Substitutions in an antibody Fv directed at bovine STARD5

The target is bovine StAR-related lipid transfer protein 5 (STARD5). Its site comprises the amino terminus, the helix that follows, and neighbouring strands and loops. All structures and binding effects described here are computed estimates that await experimental confirmation.

Target sequence: MDLATAAQVSEAVAEKMLQYRRDKSGWKICREGNGVSVSWRPSVEFPGNLYKGEGIVNGTPEQVWDCVKPLAGTLRAQWDENVNSFEIIESLTDTLLFSRTTTPSAVMKLISPRDFVDLILVRTYEDGTISSNAANVEHPSCPPNPAYVRGFNHPCGCFCEPLPGEPNKTSLVTFFQTDLSGYLPQSVVDSFFPRSMAGFYANLEKAVKKFFG

Starting Fv: VH: QVQLQESGPGLVRPSQTLSLTCTVSGYSISSGYSWSWVRQPPGRGLEWIGYIYYSGSTTYNPSLKSRVTMLRDTSKNQFSLRLSSVTAADTAVYYCARLEVTFRGTVYFDYWGQGSLVTVSS VL: DIQMTQSPSSLSASVGDRVTITCRASQDISSYLNWYQQKPGKAPKLLIYRASSLQSGVPSRFSGSGSGTDFTFTISSLQPEDIATYYCQQTYSTPYTFGQGTKVEIK

Numbering is sequential along each chain. Binder residues are labelled VH or VL, and unlabelled residues belong to the target. Each mutant is built on and compared with the template, the best design so far. Initially, VH surrounds Gln8 on the helix and reaches Glu45, while VL engages Met1, Asp2, Thr5 and the loop bearing Glu138 and Pro140.

With VH F103L + VL T91S + VL Y96W present, the hold on the target is predicted to loosen greatly. VH Leu103 keeps the phenylalanine's contacts with Ala12, Val13, Lys16 and Pro155 but not Glu45. VL residue 91 only grazes Thr5 in either form. VL Trp96 retains a hydrogen bond to Thr5 and adds packing there, but the pose shifts and VH Tyr51 loses its hydrogen bond to Gln8.

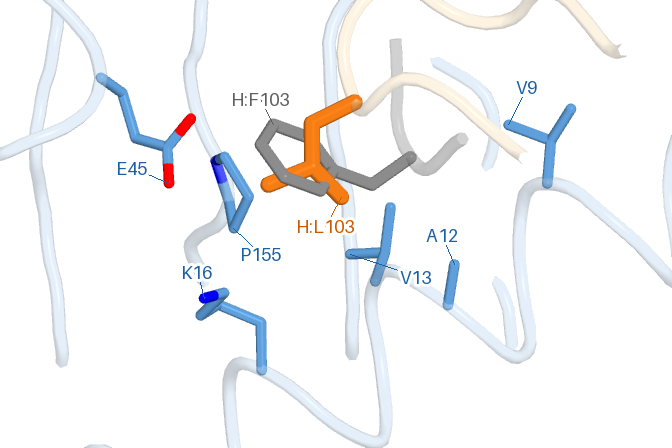
VH F103L is shown near Ala12, Val13, Lys16, Glu45 and Pro155, with the old side chain gray, the new one orange and target residues blue. Only one of the repeated predictions is pictured each time, with dashes for its possible hydrogen bonds; only those that persist from model to model count as bonds in the text.

In the computational screen, VH F103M + VL T91S is predicted to leave binding about unchanged. The flexible methionine covers the same largely nonpolar patch as phenylalanine, without touching Glu45. The salt bridge from VL Arg50 to Glu138 disappears, with no evident net cost.

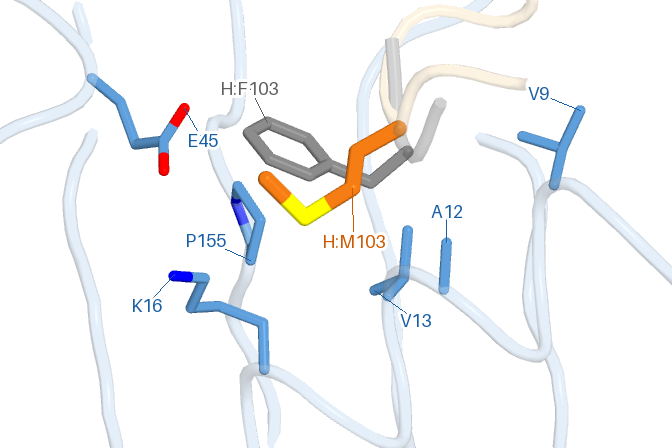
VH F103M is shown with Ala12, Val13, Lys16, Glu45 and Pro155.

The mutant VH R104T + VL S30K registers a large drop in predicted affinity. In the template, VH Arg104 forms a salt bridge with Glu45 and a hydrogen bond to its backbone, and VL Ser30 rests against Glu138. The mutant yields no reliable pose, so either losing the arginine or lengthening the serine could be responsible.

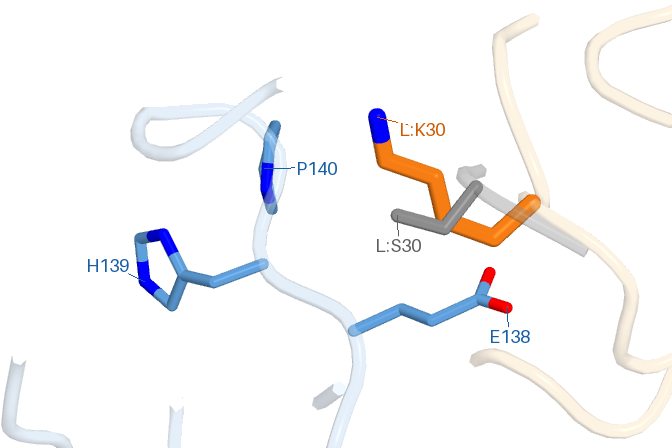
VL S30K is shown with Glu138, His139 and Pro140.

For VH V107I + VL T91S, predicted binding is lower. VH Val107 hardly reaches Thr5, whereas the larger isoleucine packs against Thr5 and Val9, and VL residue 91 stays marginal. These contacts do not explain the decline.

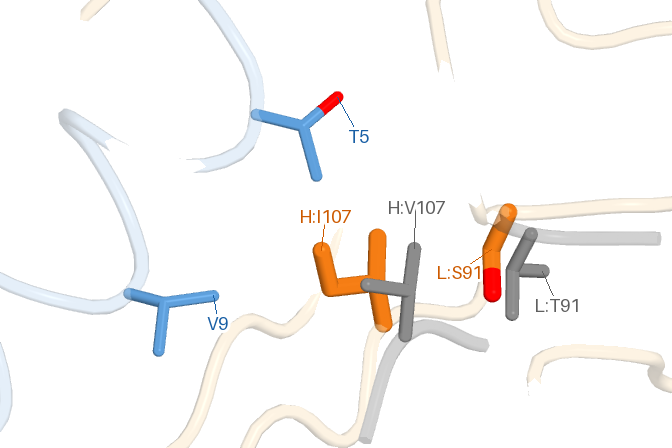
VH V107I + VL T91S is shown with Thr5 and Val9.

The change VH F103L + VL T91S gives a tighter modelled hold and becomes the template. Leucine again contacts Ala12, Val13, Lys16 and Pro155 while releasing Glu45, and VL Tyr96 gains a hydrogen bond to Gln8. The methionine mutant differs only at VH 103, suggesting that a compact, branched side chain suits this patch. The first mutant differs only by VL Y96W, which ties its large loss to the tryptophan, perhaps because the bulkier ring displaces the Fv.

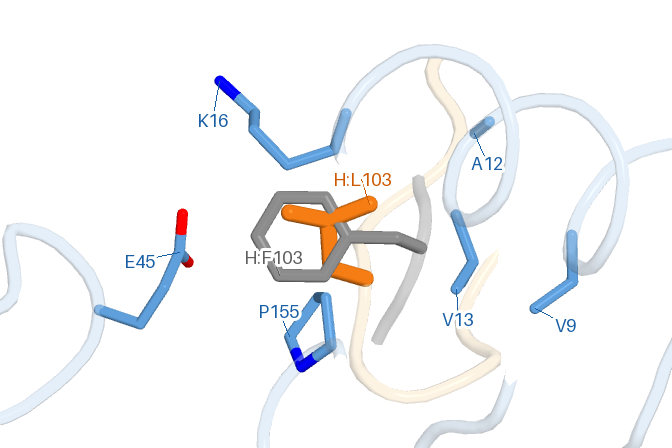
VH F103L is shown with Val9, Ala12, Val13, Lys16, Glu45 and Pro155.

Computationally, the mutant carrying VH L103Y probably binds less well than the template. Tyrosine forms hydrogen bonds to Glu45 and His154, and VL Arg50 gains one to Asn136, but the leucine's contacts with Ala12 and Lys16 are lost. The new polar bonds may not repay the lost helix packing and the cost of removing water from a hydroxyl.

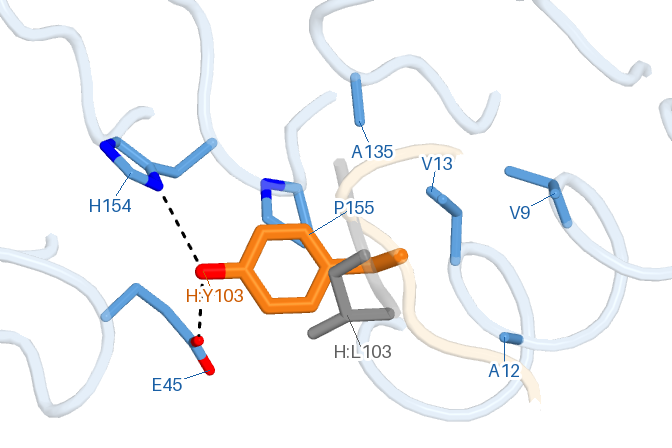
VH L103Y is shown with Ala12, Val13, Glu45, Ala135, His154 and Pro155.

With VH V101I + VH L103F present, the hold is expected to loosen. VH Ile101 touches Gln8 and Val9 as valine does, and phenylalanine restores the Glu45 contact. Both substitutions add bulk against the helix, so crowding is plausible, although neither is isolated.

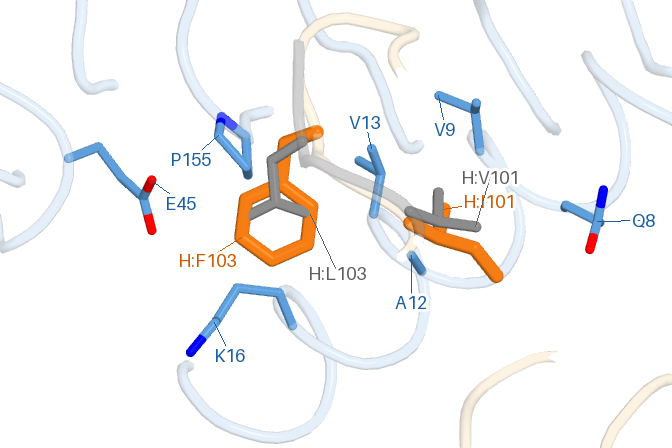
VH V101I + VH L103F is shown with Gln8, Val9, Ala12, Val13, Lys16 and Glu45.

In the screen, VH S55R + VH R104Y + VL Q55E + VL Y92W is predicted to strengthen binding, and all four substitutions enter the template. VH Arg104, which in the preceding template only lies against Phe152, gives way to a tyrosine that contacts Ala135, Asn136, Phe152, His154 and Pro155 and hydrogen bonds to His154. VH Arg55 brushes Glu11 where serine had no stable contact, and VL residue 55 makes none in either form. VL Trp92 adds His139 to the contacts with Met1 and Pro140, and VL Arg50 gains packing on Glu138, while VL Tyr32 releases Met1 and VL Ser93 releases Asp2. The broad aromatic fit of VH Tyr104 is a likely contributor, but the gain belongs to the set.

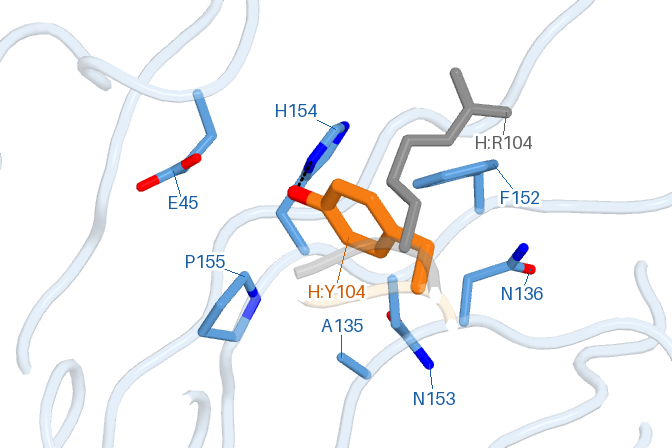
VH R104Y is shown with Glu45, Ala135, Asn136, Phe152, His154 and Pro155.

The mutant VH E100T + VL S30N + VL W92Y registers essentially flat predicted affinity. VL Asn30 extends the serine's Glu138 contact to His139 and Pro140, while VL Tyr92 gives up His139 and VL Arg50 stops packing against Glu138. VH residue 100 has no lasting contact in either form. The gains and losses may cancel.

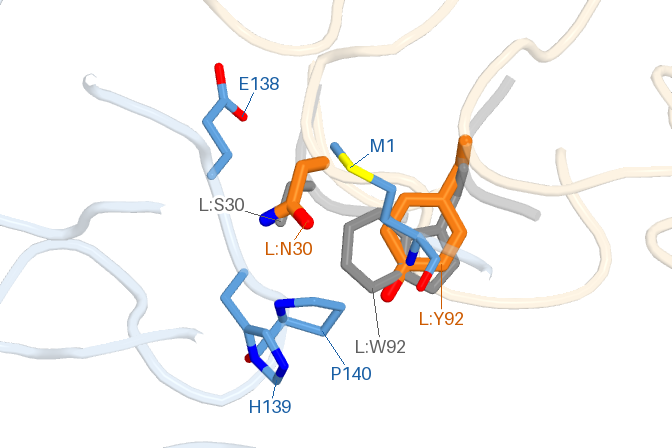
VL S30N + VL W92Y is shown with Met1, Glu138, His139 and Pro140.

For VL R50K + VL W92Y, computed binding is higher, and this mutant becomes the template. Lysine abandons the arginine's salt bridge and packing with Glu138. VL Tyr92 loses His139 but still bonds to the Met1 backbone, and VL Tyr32 regains Met1. A better fit around the amino terminus may outweigh the salt bridge, although the contacts do not settle which substitution helps.

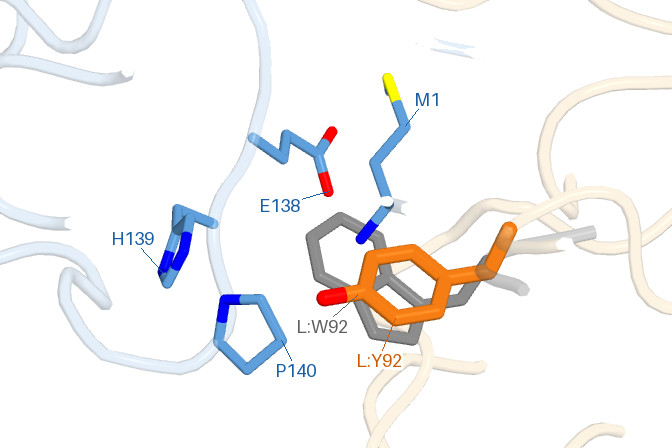
VL W92Y is shown with Met1, Glu138, His139 and Pro140.

The change VH I29F + VH E100T + VL K50R leaves the modelled hold neither tighter nor looser. Neither VH position engages the target before or after. VL Arg50 recovers its salt bridge to Glu138 and VH Tyr53 gains a hydrogen bond to Glu11. In possible compensation, VH Arg55 loses the salt bridge it makes with Glu15 in the template, and VL Tyr32 leaves Met1.

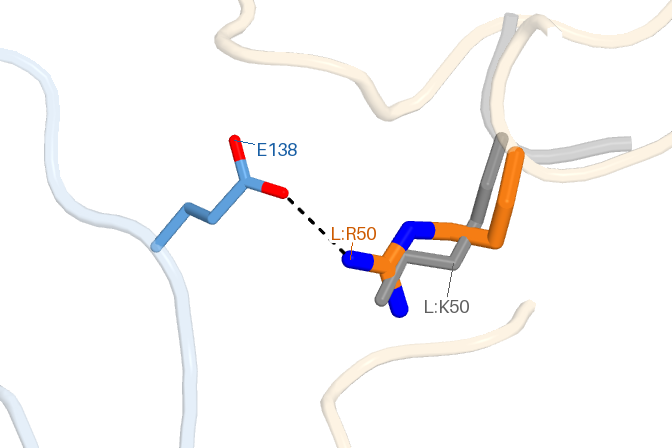
VL K50R is shown with Glu138.

Computationally, the mutant carrying VH L99F + VL K50R binds less well than the template. The Glu138 salt bridge returns, and VH Phe99 grazes Gln8, with which leucine has no stable contact. Since VL K50R also occurs in the preceding neutral mutant, suspicion falls on the larger ring near Gln8, though it is not tested alone.

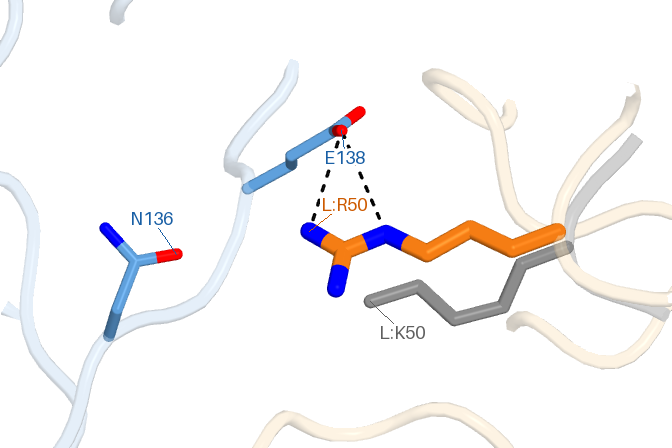
VL K50R is shown with Asn136 and Glu138.

With VL S30F present, the hold is predicted to loosen greatly. Phenylalanine reaches beyond Glu138 to His139 and Pro140, and VH Tyr53 picks up Glu11. However, VL Ser31 loses its backbone hydrogen bond to Glu138, VL Asp28 leaves Pro140, and VH Tyr104 leaves Asn136. Asparagine touches the same loop residues in a neutral mutant, so the bulk of the ring probably disturbs the neighbouring contacts.

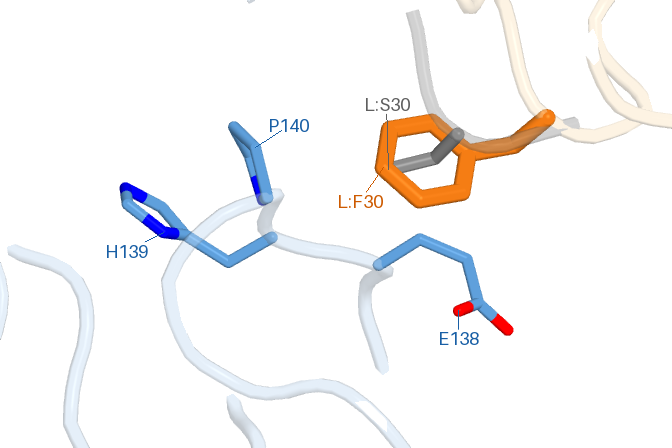
VL S30F is shown with Glu138, His139 and Pro140.

In the screen, VH S34T + VL K50R is predicted to leave binding about unchanged. Threonine preserves the serine's hydroxyl and the hydrogen bond to Gln8, and restoring the Glu138 salt bridge again brings no net gain.

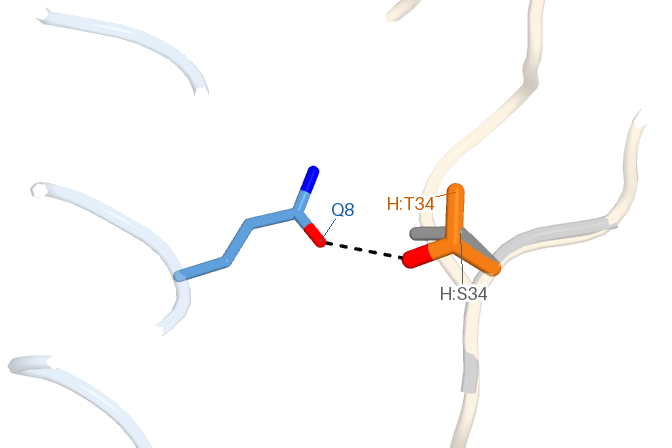
VH S34T is shown with Gln8.

The best design is the template established by VL R50K + VL W92Y. Relative to the start, it carries VH S55R + VH F103L + VH R104Y + VL R50K + VL Q55E + VL T91S. It is predicted to bind far better, with a confidently modelled interface.

Final Fv: VH: QVQLQESGPGLVRPSQTLSLTCTVSGYSISSGYSWSWVRQPPGRGLEWIGYIYYRGSTTYNPSLKSRVTMLRDTSKNQFSLRLSSVTAADTAVYYCARLEVTLYGTVYFDYWGQGSLVTVSS VL: DIQMTQSPSSLSASVGDRVTITCRASQDISSYLNWYQQKPGKAPKLLIYKASSLESGVPSRFSGSGSGTDFTFTISSLQPEDIATYYCQQSYSTPYTFGQGTKVEIK

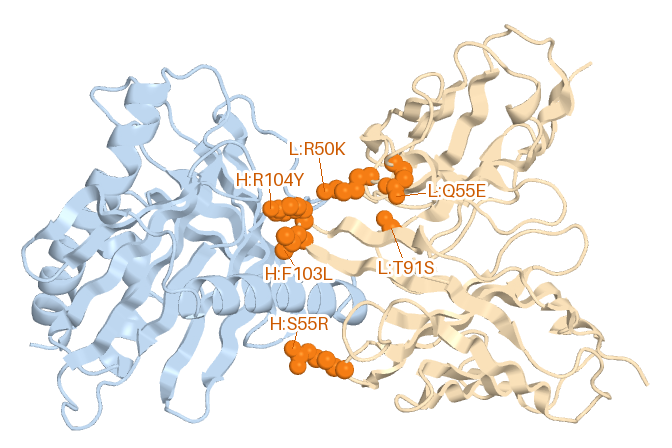
The final complex is shown with the target pale blue, the binder pale orange and the side chains that differ from the start as orange spheres.

Along the target helix, the predictions favor hydrogen bonding to Gln8 from a small hydroxyl residue at VH 34 and from VH Tyr51, supported by packing from VH Tyr53 and VH Val101. They favor leucine at VH 103 against Ala12, Val13, Lys16 and Pro155. The preferred combination also places VH Tyr104 against Phe152 and His154, and pairs VH Arg55 with Glu11 and Glu15 despite the nearby positive charge of Arg123. VL Tyr32, Tyr92, Ser93, Thr94 and Tyr96 hold the amino-terminal segment through packing and hydrogen bonds, while small polar residues at VL 30 and 31 suit Glu138. A salt bridge from VL 50 appears dispensable. The predictions most clearly disfavor phenylalanine at VL 30 and tryptophan at VL 96 and, less certainly, added bulk at VH 99, 101, 103 and 107. Extra contacts from a larger side chain are therefore no assurance of stronger predicted binding, especially when existing hydrogen bonds are lost.